Researcher: The surface this minibinder covers is a stretch of beta sheet and its flanking loops, mixing aromatic, aliphatic and charged side chains. It belongs to an MmcQ/YjbR family DNA-binding protein from Polyangiaceae.

The target sequence is: MQGPGGILERFRAICMSLPEATEVLAWGHPTFRVKDKIFAGIGGKNGVWSFGVKTTLEMQAGLVATDPRFTIAKYVGKHGWVDVRIDEQKDGPVDWNEVRALVVGSYKMIAPKALASRVED

The starting binder, 68 residues long, is: SKEFEELSKEAMELLAPKLPEDWHEYRPAFMYTVNAVADYEQGELEEEDEKTAIEFFKEMIAIVKAEQ

Predicted starting complex, target first:
Amino acid sequence: MQGPGGILERFRAICMSLPEATEVLAWGHPTFRVKDKIFAGIGGKNGVWSFGVKTTLEMQAGLVATDPRFTIAKYVGKHGWVDVRIDEQKDGPVDWNEVRALVVGSYKMIAPKALASRVED
Amino acid sequence: SKEFEELSKEAMELLAPKLPEDWHEYRPAFMYTVNAVADYEQGELEEEDEKTAIEFFKEMIAIVKAEQ
């Protein structure tokens, strides 16, 4: 379990900073939603975390092809969802600017235009 | 459509027992399904996207059943 300022808490802070974001637990794991649609989810196991976000299909393909931290979901890869590994022992310190960019990108694809337009890249 | 409603329900029923033990593997399917159902219920799921969701549910159901 991460203490204050840990991976889950920082990820939550990014998601909850977005307009009308809510957090809903699914099977004990946080999902972050806007207008009842999920734009990000995160879970941890044995000190390793991963989060899921939506990207364009082109971006999904490029990330998975060049970076082993990104994987295409077994059952929904055709729809832009990617899983992103967070494992500081394996990958080094988390790049929180990158995490924010991925979360914001997902939010803007999912949220109504009026809310999405209020969010700076 | 009635087909979307039946398939999305079956998909979620098959996902539910997988999520507690294999969250990371099934999270993307769960997240997609939640969003497709939300769009459908809100009248925001376009015809082509509904067709895509139906095909996704069929594929997922078949794969999960084959693993049982």

How do they fit together?

Modeller: The binder's second helix lies across the sheet, with its first helix beside target Trp27 and its third beside target Tyr75. All structures and outcomes here are computed rather than measured, with each mutation's effect inferred from how a structure prediction rates the interface.

Researcher: What happens on changing binder methionine 31 to leucine, in the second helix?

Modeller: The variant is predicted to bind more weakly than the starting design. Methionine rests against target Ile38, Ala40, Gly52 and Trp81, whereas leucine keeps only Gly52 and Trp81. Both are hydrophobic, so methionine's longer, flexible chain probably spreads better over this patch. Met31 stays.

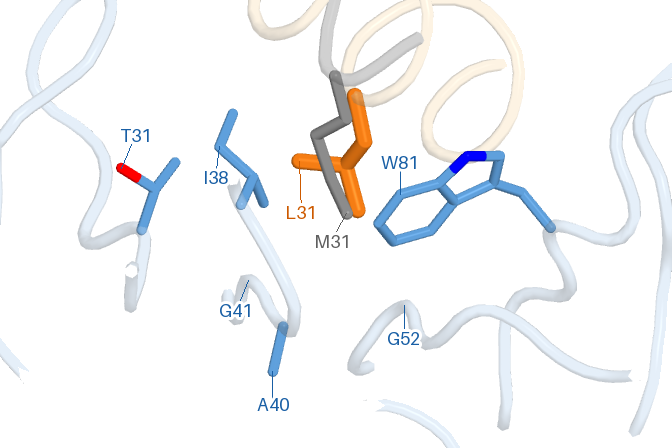
Methionine 31 to leucine, with the old side chain gray, the new one orange, and target residues including Ile38, Ala40, Gly52 and Trp81 blue. In every panel, a dashed line is a polar contact in that particular model; the description keeps to bonds found in a majority of the models.

Researcher: And its neighbour, tyrosine 32 to tryptophan?

Modeller: Predicted binding is greatly reduced. Tryptophan retains tyrosine's contacts with target Val76 and His79 and adds Trp81, but the binder shifts, and its Trp23 and Tyr26 lose their packing against target His29 and Tyr75, respectively. The larger ring may fit only at the expense of contacts elsewhere.

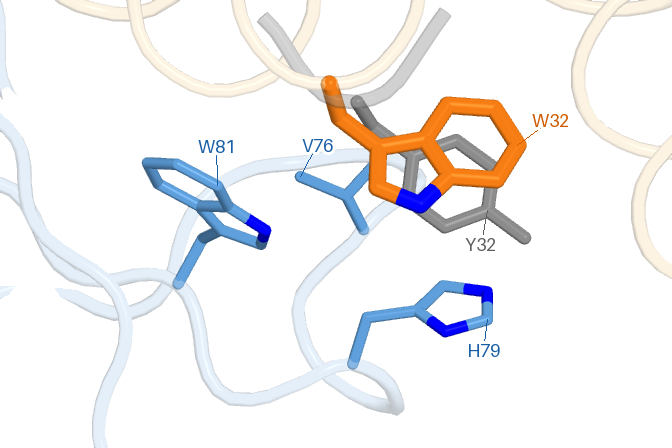
Tyrosine 32 to tryptophan, beside target Val76, His79 and Trp81.

Researcher: In the third helix, what about threonine 52 to isoleucine?

Modeller: The modelled interface improves, and this variant becomes the running best. Either side chain only grazes target His79. Elsewhere, target Tyr75 trades a hydrogen bond with binder Glu67 for one with Glu25, and binder Arg27 loses its bond to the backbone of target Ser50. These contacts do not clearly explain the gain, although isoleucine generally suits a helix better than threonine.

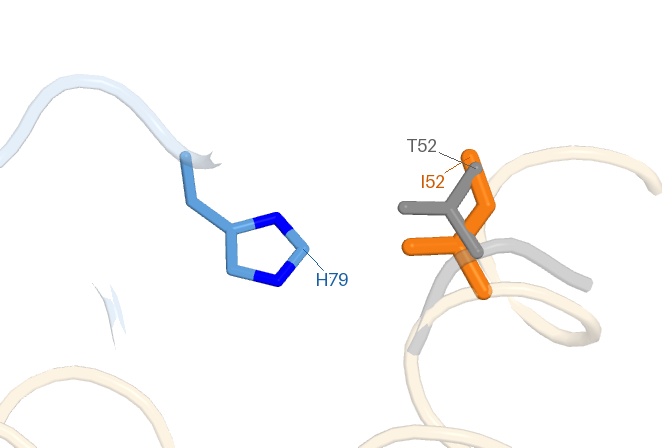
Threonine 52 to isoleucine, near target His79.

Researcher: With Ile52 carried forward, how does arginine 27 to glutamate fare in the second helix?

Modeller: It is predicted to impair binding. Arginine lies against target Gly41 and Phe51 and forms a salt bridge with Asp83. Glutamate instead puts a negative charge near that aspartate, so attraction plausibly gives way to repulsion. Binder Glu25 also loses its hold on target Lys74 and Tyr75.

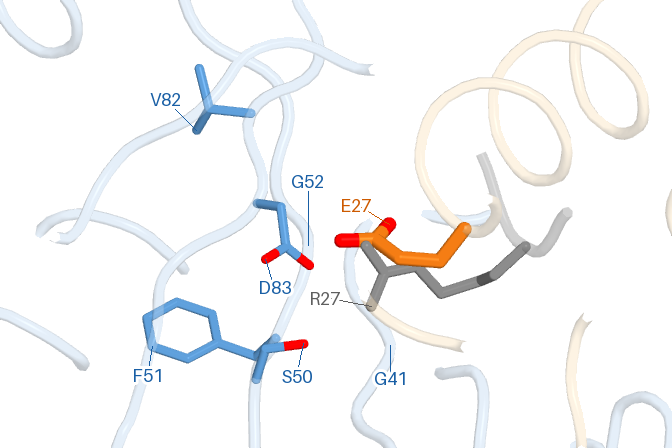
Arginine 27 to glutamate, with target Gly41, Ser50, Phe51 and Asp83.

Researcher: What does tryptophan 23 to lysine do, at the start of that helix?

Modeller: The modelled interface deteriorates sharply. Tryptophan covers target Ala26, His29 and Thr31 and hydrogen bonds to the backbone of Ile42, while lysine finds no lasting partner. Neighbouring binder His24 also lets go of target Gly43 and Ser50. A flexible, charged chain seems a poor substitute for the broad ring.

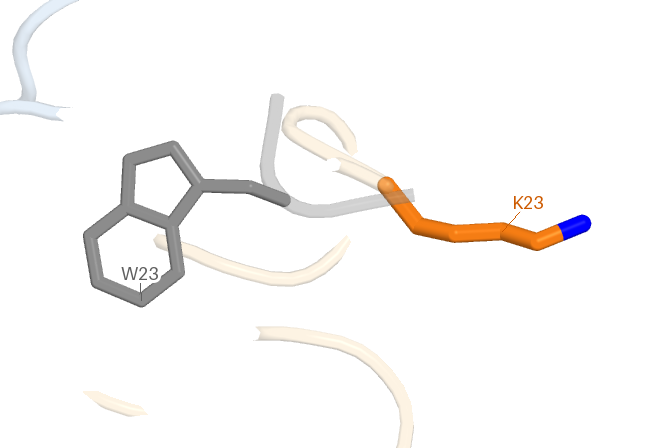
Tryptophan 23 to lysine, with the old binder laid onto the new pose and no target residue close enough to draw.

Researcher: And leucine 19 to isoleucine, in the first helix?

Modeller: This variant is predicted to bind much more weakly. Both isomers touch target Trp27, but nearby contacts rearrange: binder Trp23, for example, leaves target Ala26 and meets Gly43. Isoleucine branches closer to the backbone, which may change how this end of the binder settles.

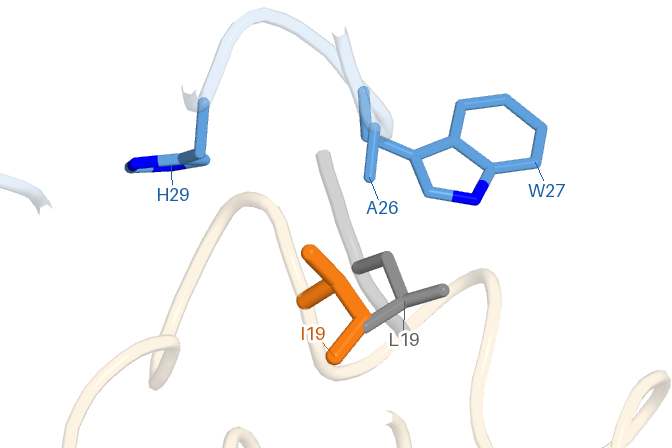
Leucine 19 to isoleucine, beside target Ala26, Trp27 and His29.

Researcher: One position along, what comes of proline 20 to alanine?

Modeller: It is predicted to boost binding, so Ala20 joins Ile52 in the running best. Proline sits against target Trp27, while alanine hardly reaches it, so added contact is not the explanation. Alanine restores a backbone amide hydrogen and may let the end of the first helix adopt a more comfortable shape.

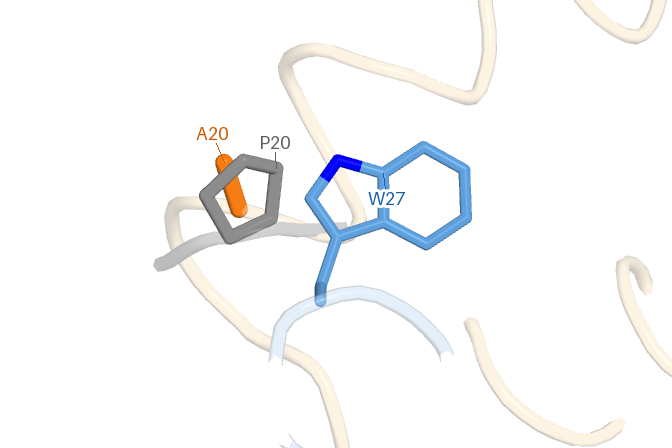
Proline 20 to alanine, near target Trp27.

Researcher: Back in the second helix, what about arginine 27 to leucine?

Modeller: Predicted binding falls steeply. Leucine still touches target Gly41 but cannot form the salt bridge to Asp83, and binder Met31 slips off target Ala40 and Gly41 while gaining Gly52. Since neutral leucine and acidic glutamate both lose ground, arginine's pairing with Asp83 probably matters in itself, beyond any need to avoid repulsion.

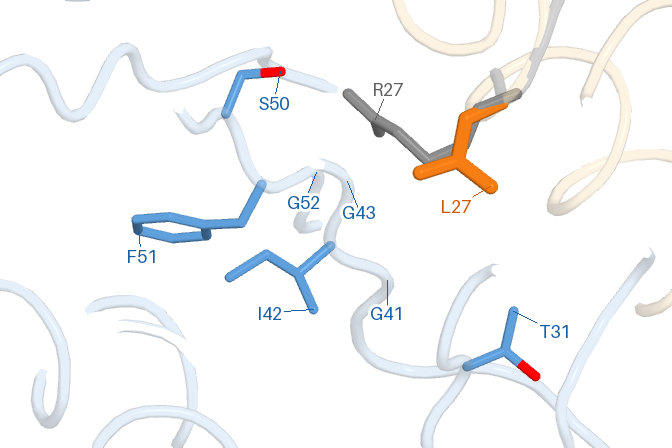
Arginine 27 to leucine, with target Gly41, Ser50, Phe51 and Gly52.

Researcher: How does alanine 16 to leucine turn out, in the first helix?

Modeller: That mutation is predicted to diminish binding. Leucine keeps alanine's contact with target Trp27 and adds a backbone hydrogen bond to it. However, binder Phe30 loses that tryptophan, and binder Trp23 exchanges target Thr31 for Ile42 and Gly43. The extra bulk may disturb packing that is worth more than the new contacts.

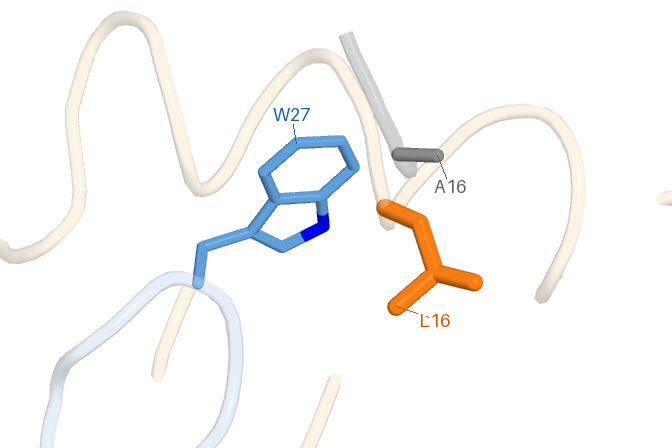
Alanine 16 to leucine, beside target Trp27.

Researcher: What is the prediction for tryptophan 23 to glutamine?

Modeller: Binding is predicted to be far weaker. The ring's contacts with target Ala26, His29 and Thr31 vanish, and glutamine makes no stable replacements. New hydrogen bonds from binder Leu19 and Asp22 to target His29 apparently do not compensate. Together with the lysine variant, this suggests a need for a large, flat surface that neither polar chain supplies.

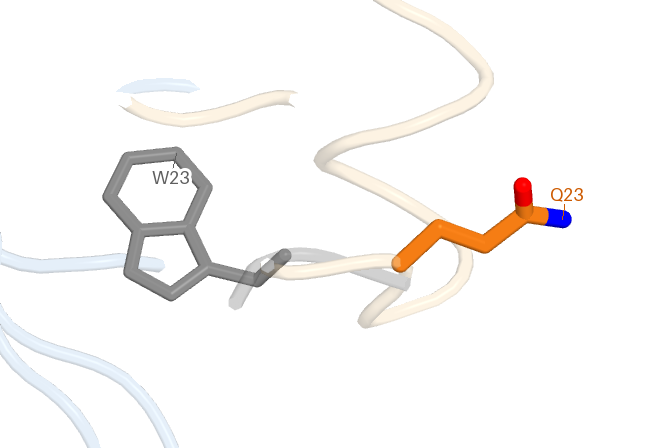
Tryptophan 23 to glutamine, with the old binder superimposed on the new pose and no target residue near enough to show.

Researcher: And tyrosine 26 to histidine, a turn further along the second helix?

Modeller: Predicted binding is reduced. Either ring lies against target Tyr75, but with histidine, binder Glu25 loses its hydrogen bond and packing with that same tyrosine. The smaller, more polar ring may support this target loop less well.

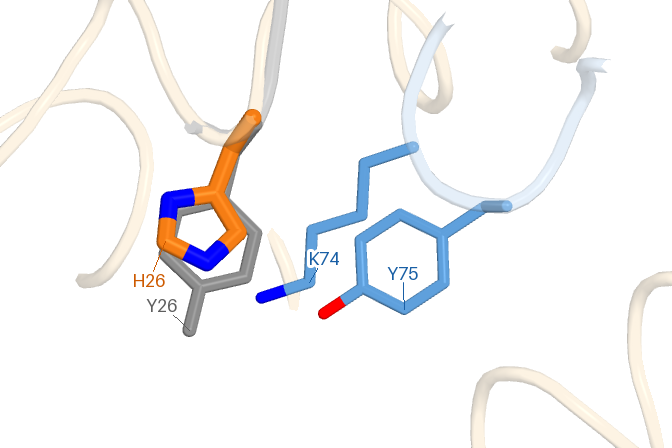
Tyrosine 26 to histidine, with target Lys74 and Tyr75.

Researcher: In the middle of that helix, what about phenylalanine 30 to threonine?

Modeller: The modelled interface deteriorates badly. Phenylalanine spans target Ala26, Trp27 and Ile38, while threonine reaches only Trp27. Although binder Met12 now meets Trp27 too, a short polar side chain probably leaves this hydrophobic patch underfilled.

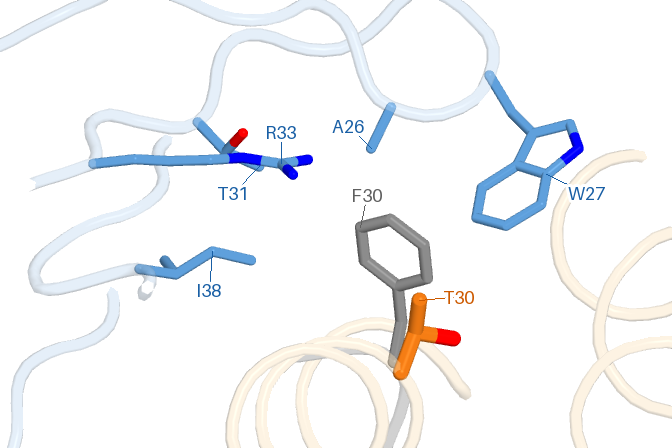
Phenylalanine 30 to threonine, among target Ala26, Trp27, Thr31, Arg33 and Ile38.

Researcher: What follows from aspartate 22 to asparagine, in the loop between the first two helices?

Modeller: Predicted binding is essentially unchanged, and the running best keeps Asp22. Neither side chain has a persistent partner on the target, which may be why removing the charge matters so little.

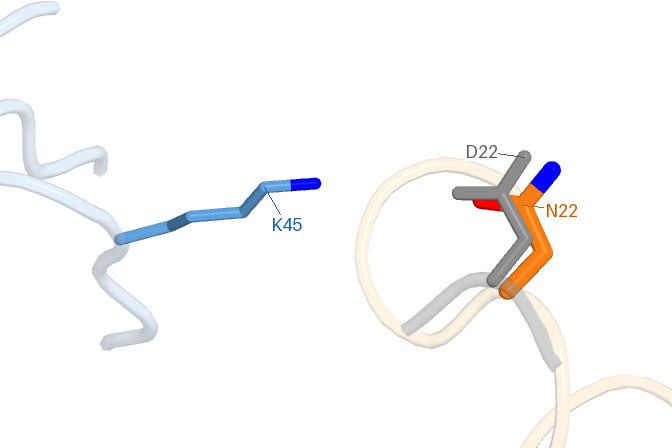
Aspartate 22 to asparagine, shown with target Lys45.

Researcher: How about alanine 29 to tyrosine, in the second helix?

Modeller: The variant is predicted to bind more weakly. Alanine already touches target Tyr75, and tyrosine finds no additional partner. Meanwhile binder Glu25 loses its salt bridge to target Lys74 and its hydrogen bond to Tyr75, suggesting that the large ring crowds this loop.

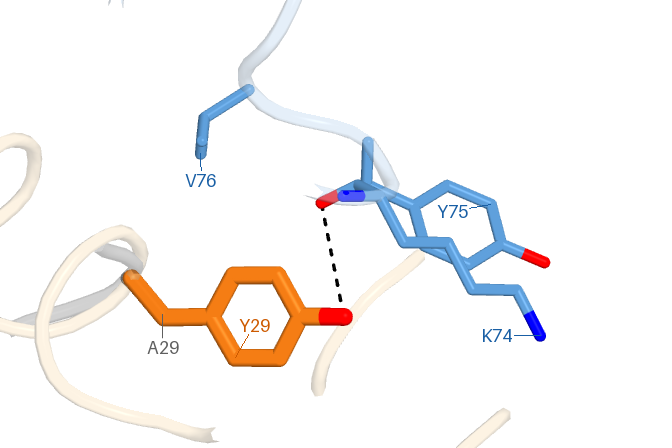
Alanine 29 to tyrosine, beside target Lys74, Tyr75 and Val76.

Researcher: Further down the helix, what does asparagine 35 to glutamate do?

Modeller: It is predicted to impair binding severely. Asparagine nestles against target Lys37 and Ile38 and hydrogen bonds to the Ile38 backbone. With glutamate, the binder cannot be placed reliably, so no new contacts can be read. One possibility is that this strand needs a short amide, since glutamate is longer and its charged group cannot donate a hydrogen bond.

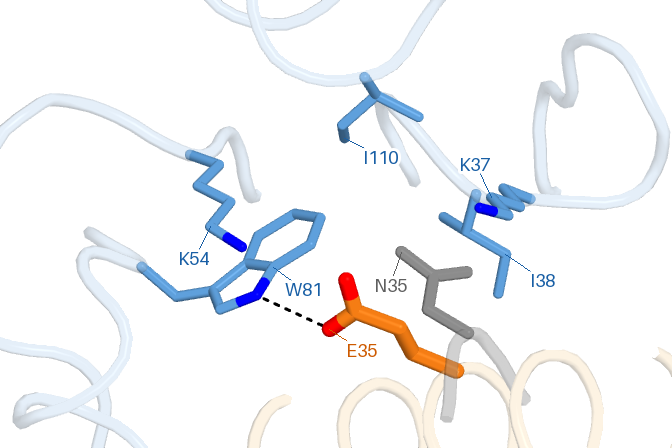
Asparagine 35 to glutamate, with target Lys37, Ile38, Lys54, Trp81 and Ile110.

Researcher: And proline 28 to glycine, in the same helix?

Modeller: This variant is predicted to bind more tightly, and Gly28 enters the running best. Proline's contact with target Ala73 goes, and glycine merely brushes Val76. Next door, binder Arg27 leaves target Gly41, settles against Ser50 and Phe51, and hydrogen bonds to the Ser50 backbone. Removing the rigid ring may let the helix seat that arginine better.

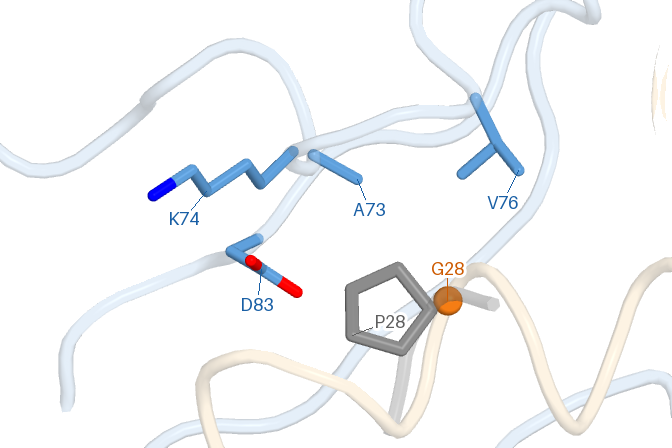
Proline 28 to glycine, near target Ala73, Lys74, Val76 and Asp83.

Researcher: What happens with histidine 24 to leucine, near the start of that helix?

Modeller: Predicted binding stays about level, so His24 remains. Histidine touches target Gly43 and Lys45 and hydrogen bonds to Ser50, while leucine keeps only Gly43. Gains elsewhere may offset this, as binder Trp23 bonds to the backbone of target Ile42 and binder Glu25 leans against target Tyr75.

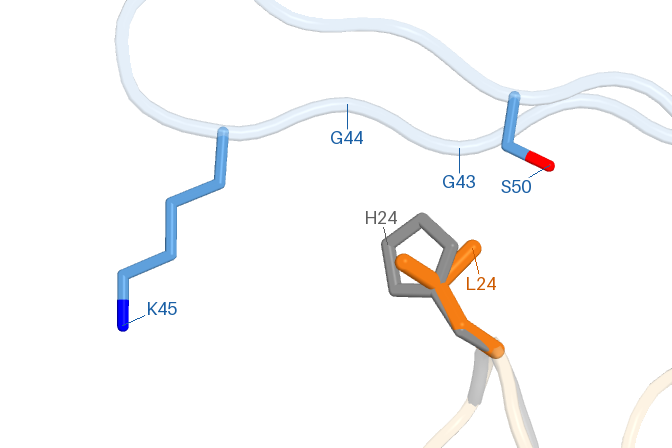
Histidine 24 to leucine, beside target Gly43, Gly44, Lys45 and Ser50.

Researcher: Which design comes out best overall?

Modeller: The one combining threonine 52 to isoleucine, proline 20 to alanine and proline 28 to glycine. It is predicted to bind far more tightly than the starting design, and its interface is modelled with confidence.

Its sequence is: SKEFEELSKEAMELLAPKLAEDWHEYRGAFMYTVNAVADYEQGELEEEDEKIAIEFFKEMIAIVKAEQ

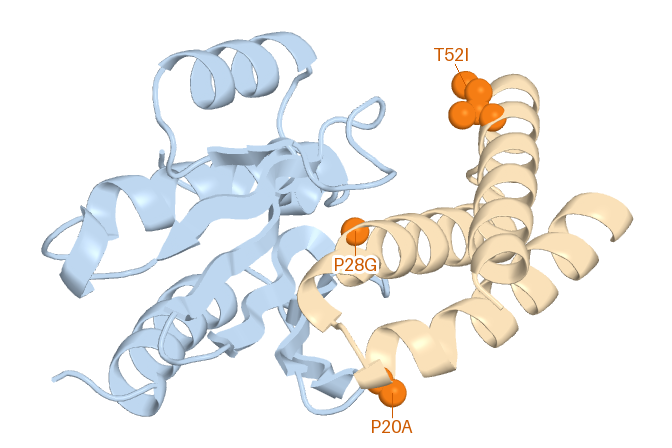
The whole final complex, with the target pale blue, the binder pale orange, and the side chains that differ from the start as orange spheres.

Researcher: So what does this target want from a binder?

Modeller: The predictions favor a central helix that lays large hydrophobic side chains on the sheet: binder Trp23 over target Ala26, His29 and Thr31, binder Phe30 over target Ala26, Trp27 and Ile38, and a flexible Met31 reaching target Ile38 and Trp81. They also favor well-matched polar groups, with binder Arg27 pairing with target Asp83 and binder Asn35 bonding to the backbone of target Ile38.

On the flanks, they favor binder Ala16 and Leu19 against target Trp27, and binder Tyr26, Ala29 and Tyr32 along the target loop bearing Tyr75, Val76 and His79. The binder's third helix adds hydrophobic cover there, and its acidic side chains meet target Lys37 and Lys74, though no variant tests those contacts directly. Binder positions 22 and 24 each tolerate the substitution tried.

The predictions disfavor extra bulk at binder positions 16, 29 and 32, branching near the backbone at 19, smaller or more polar replacements for the rings at 23, 26 and 30, losing the arginine at 27, and glutamate at 35. They favor keeping the main contact residues and refining their surroundings, with isoleucine at 52 and small residues in place of the helical prolines at 20 and 28.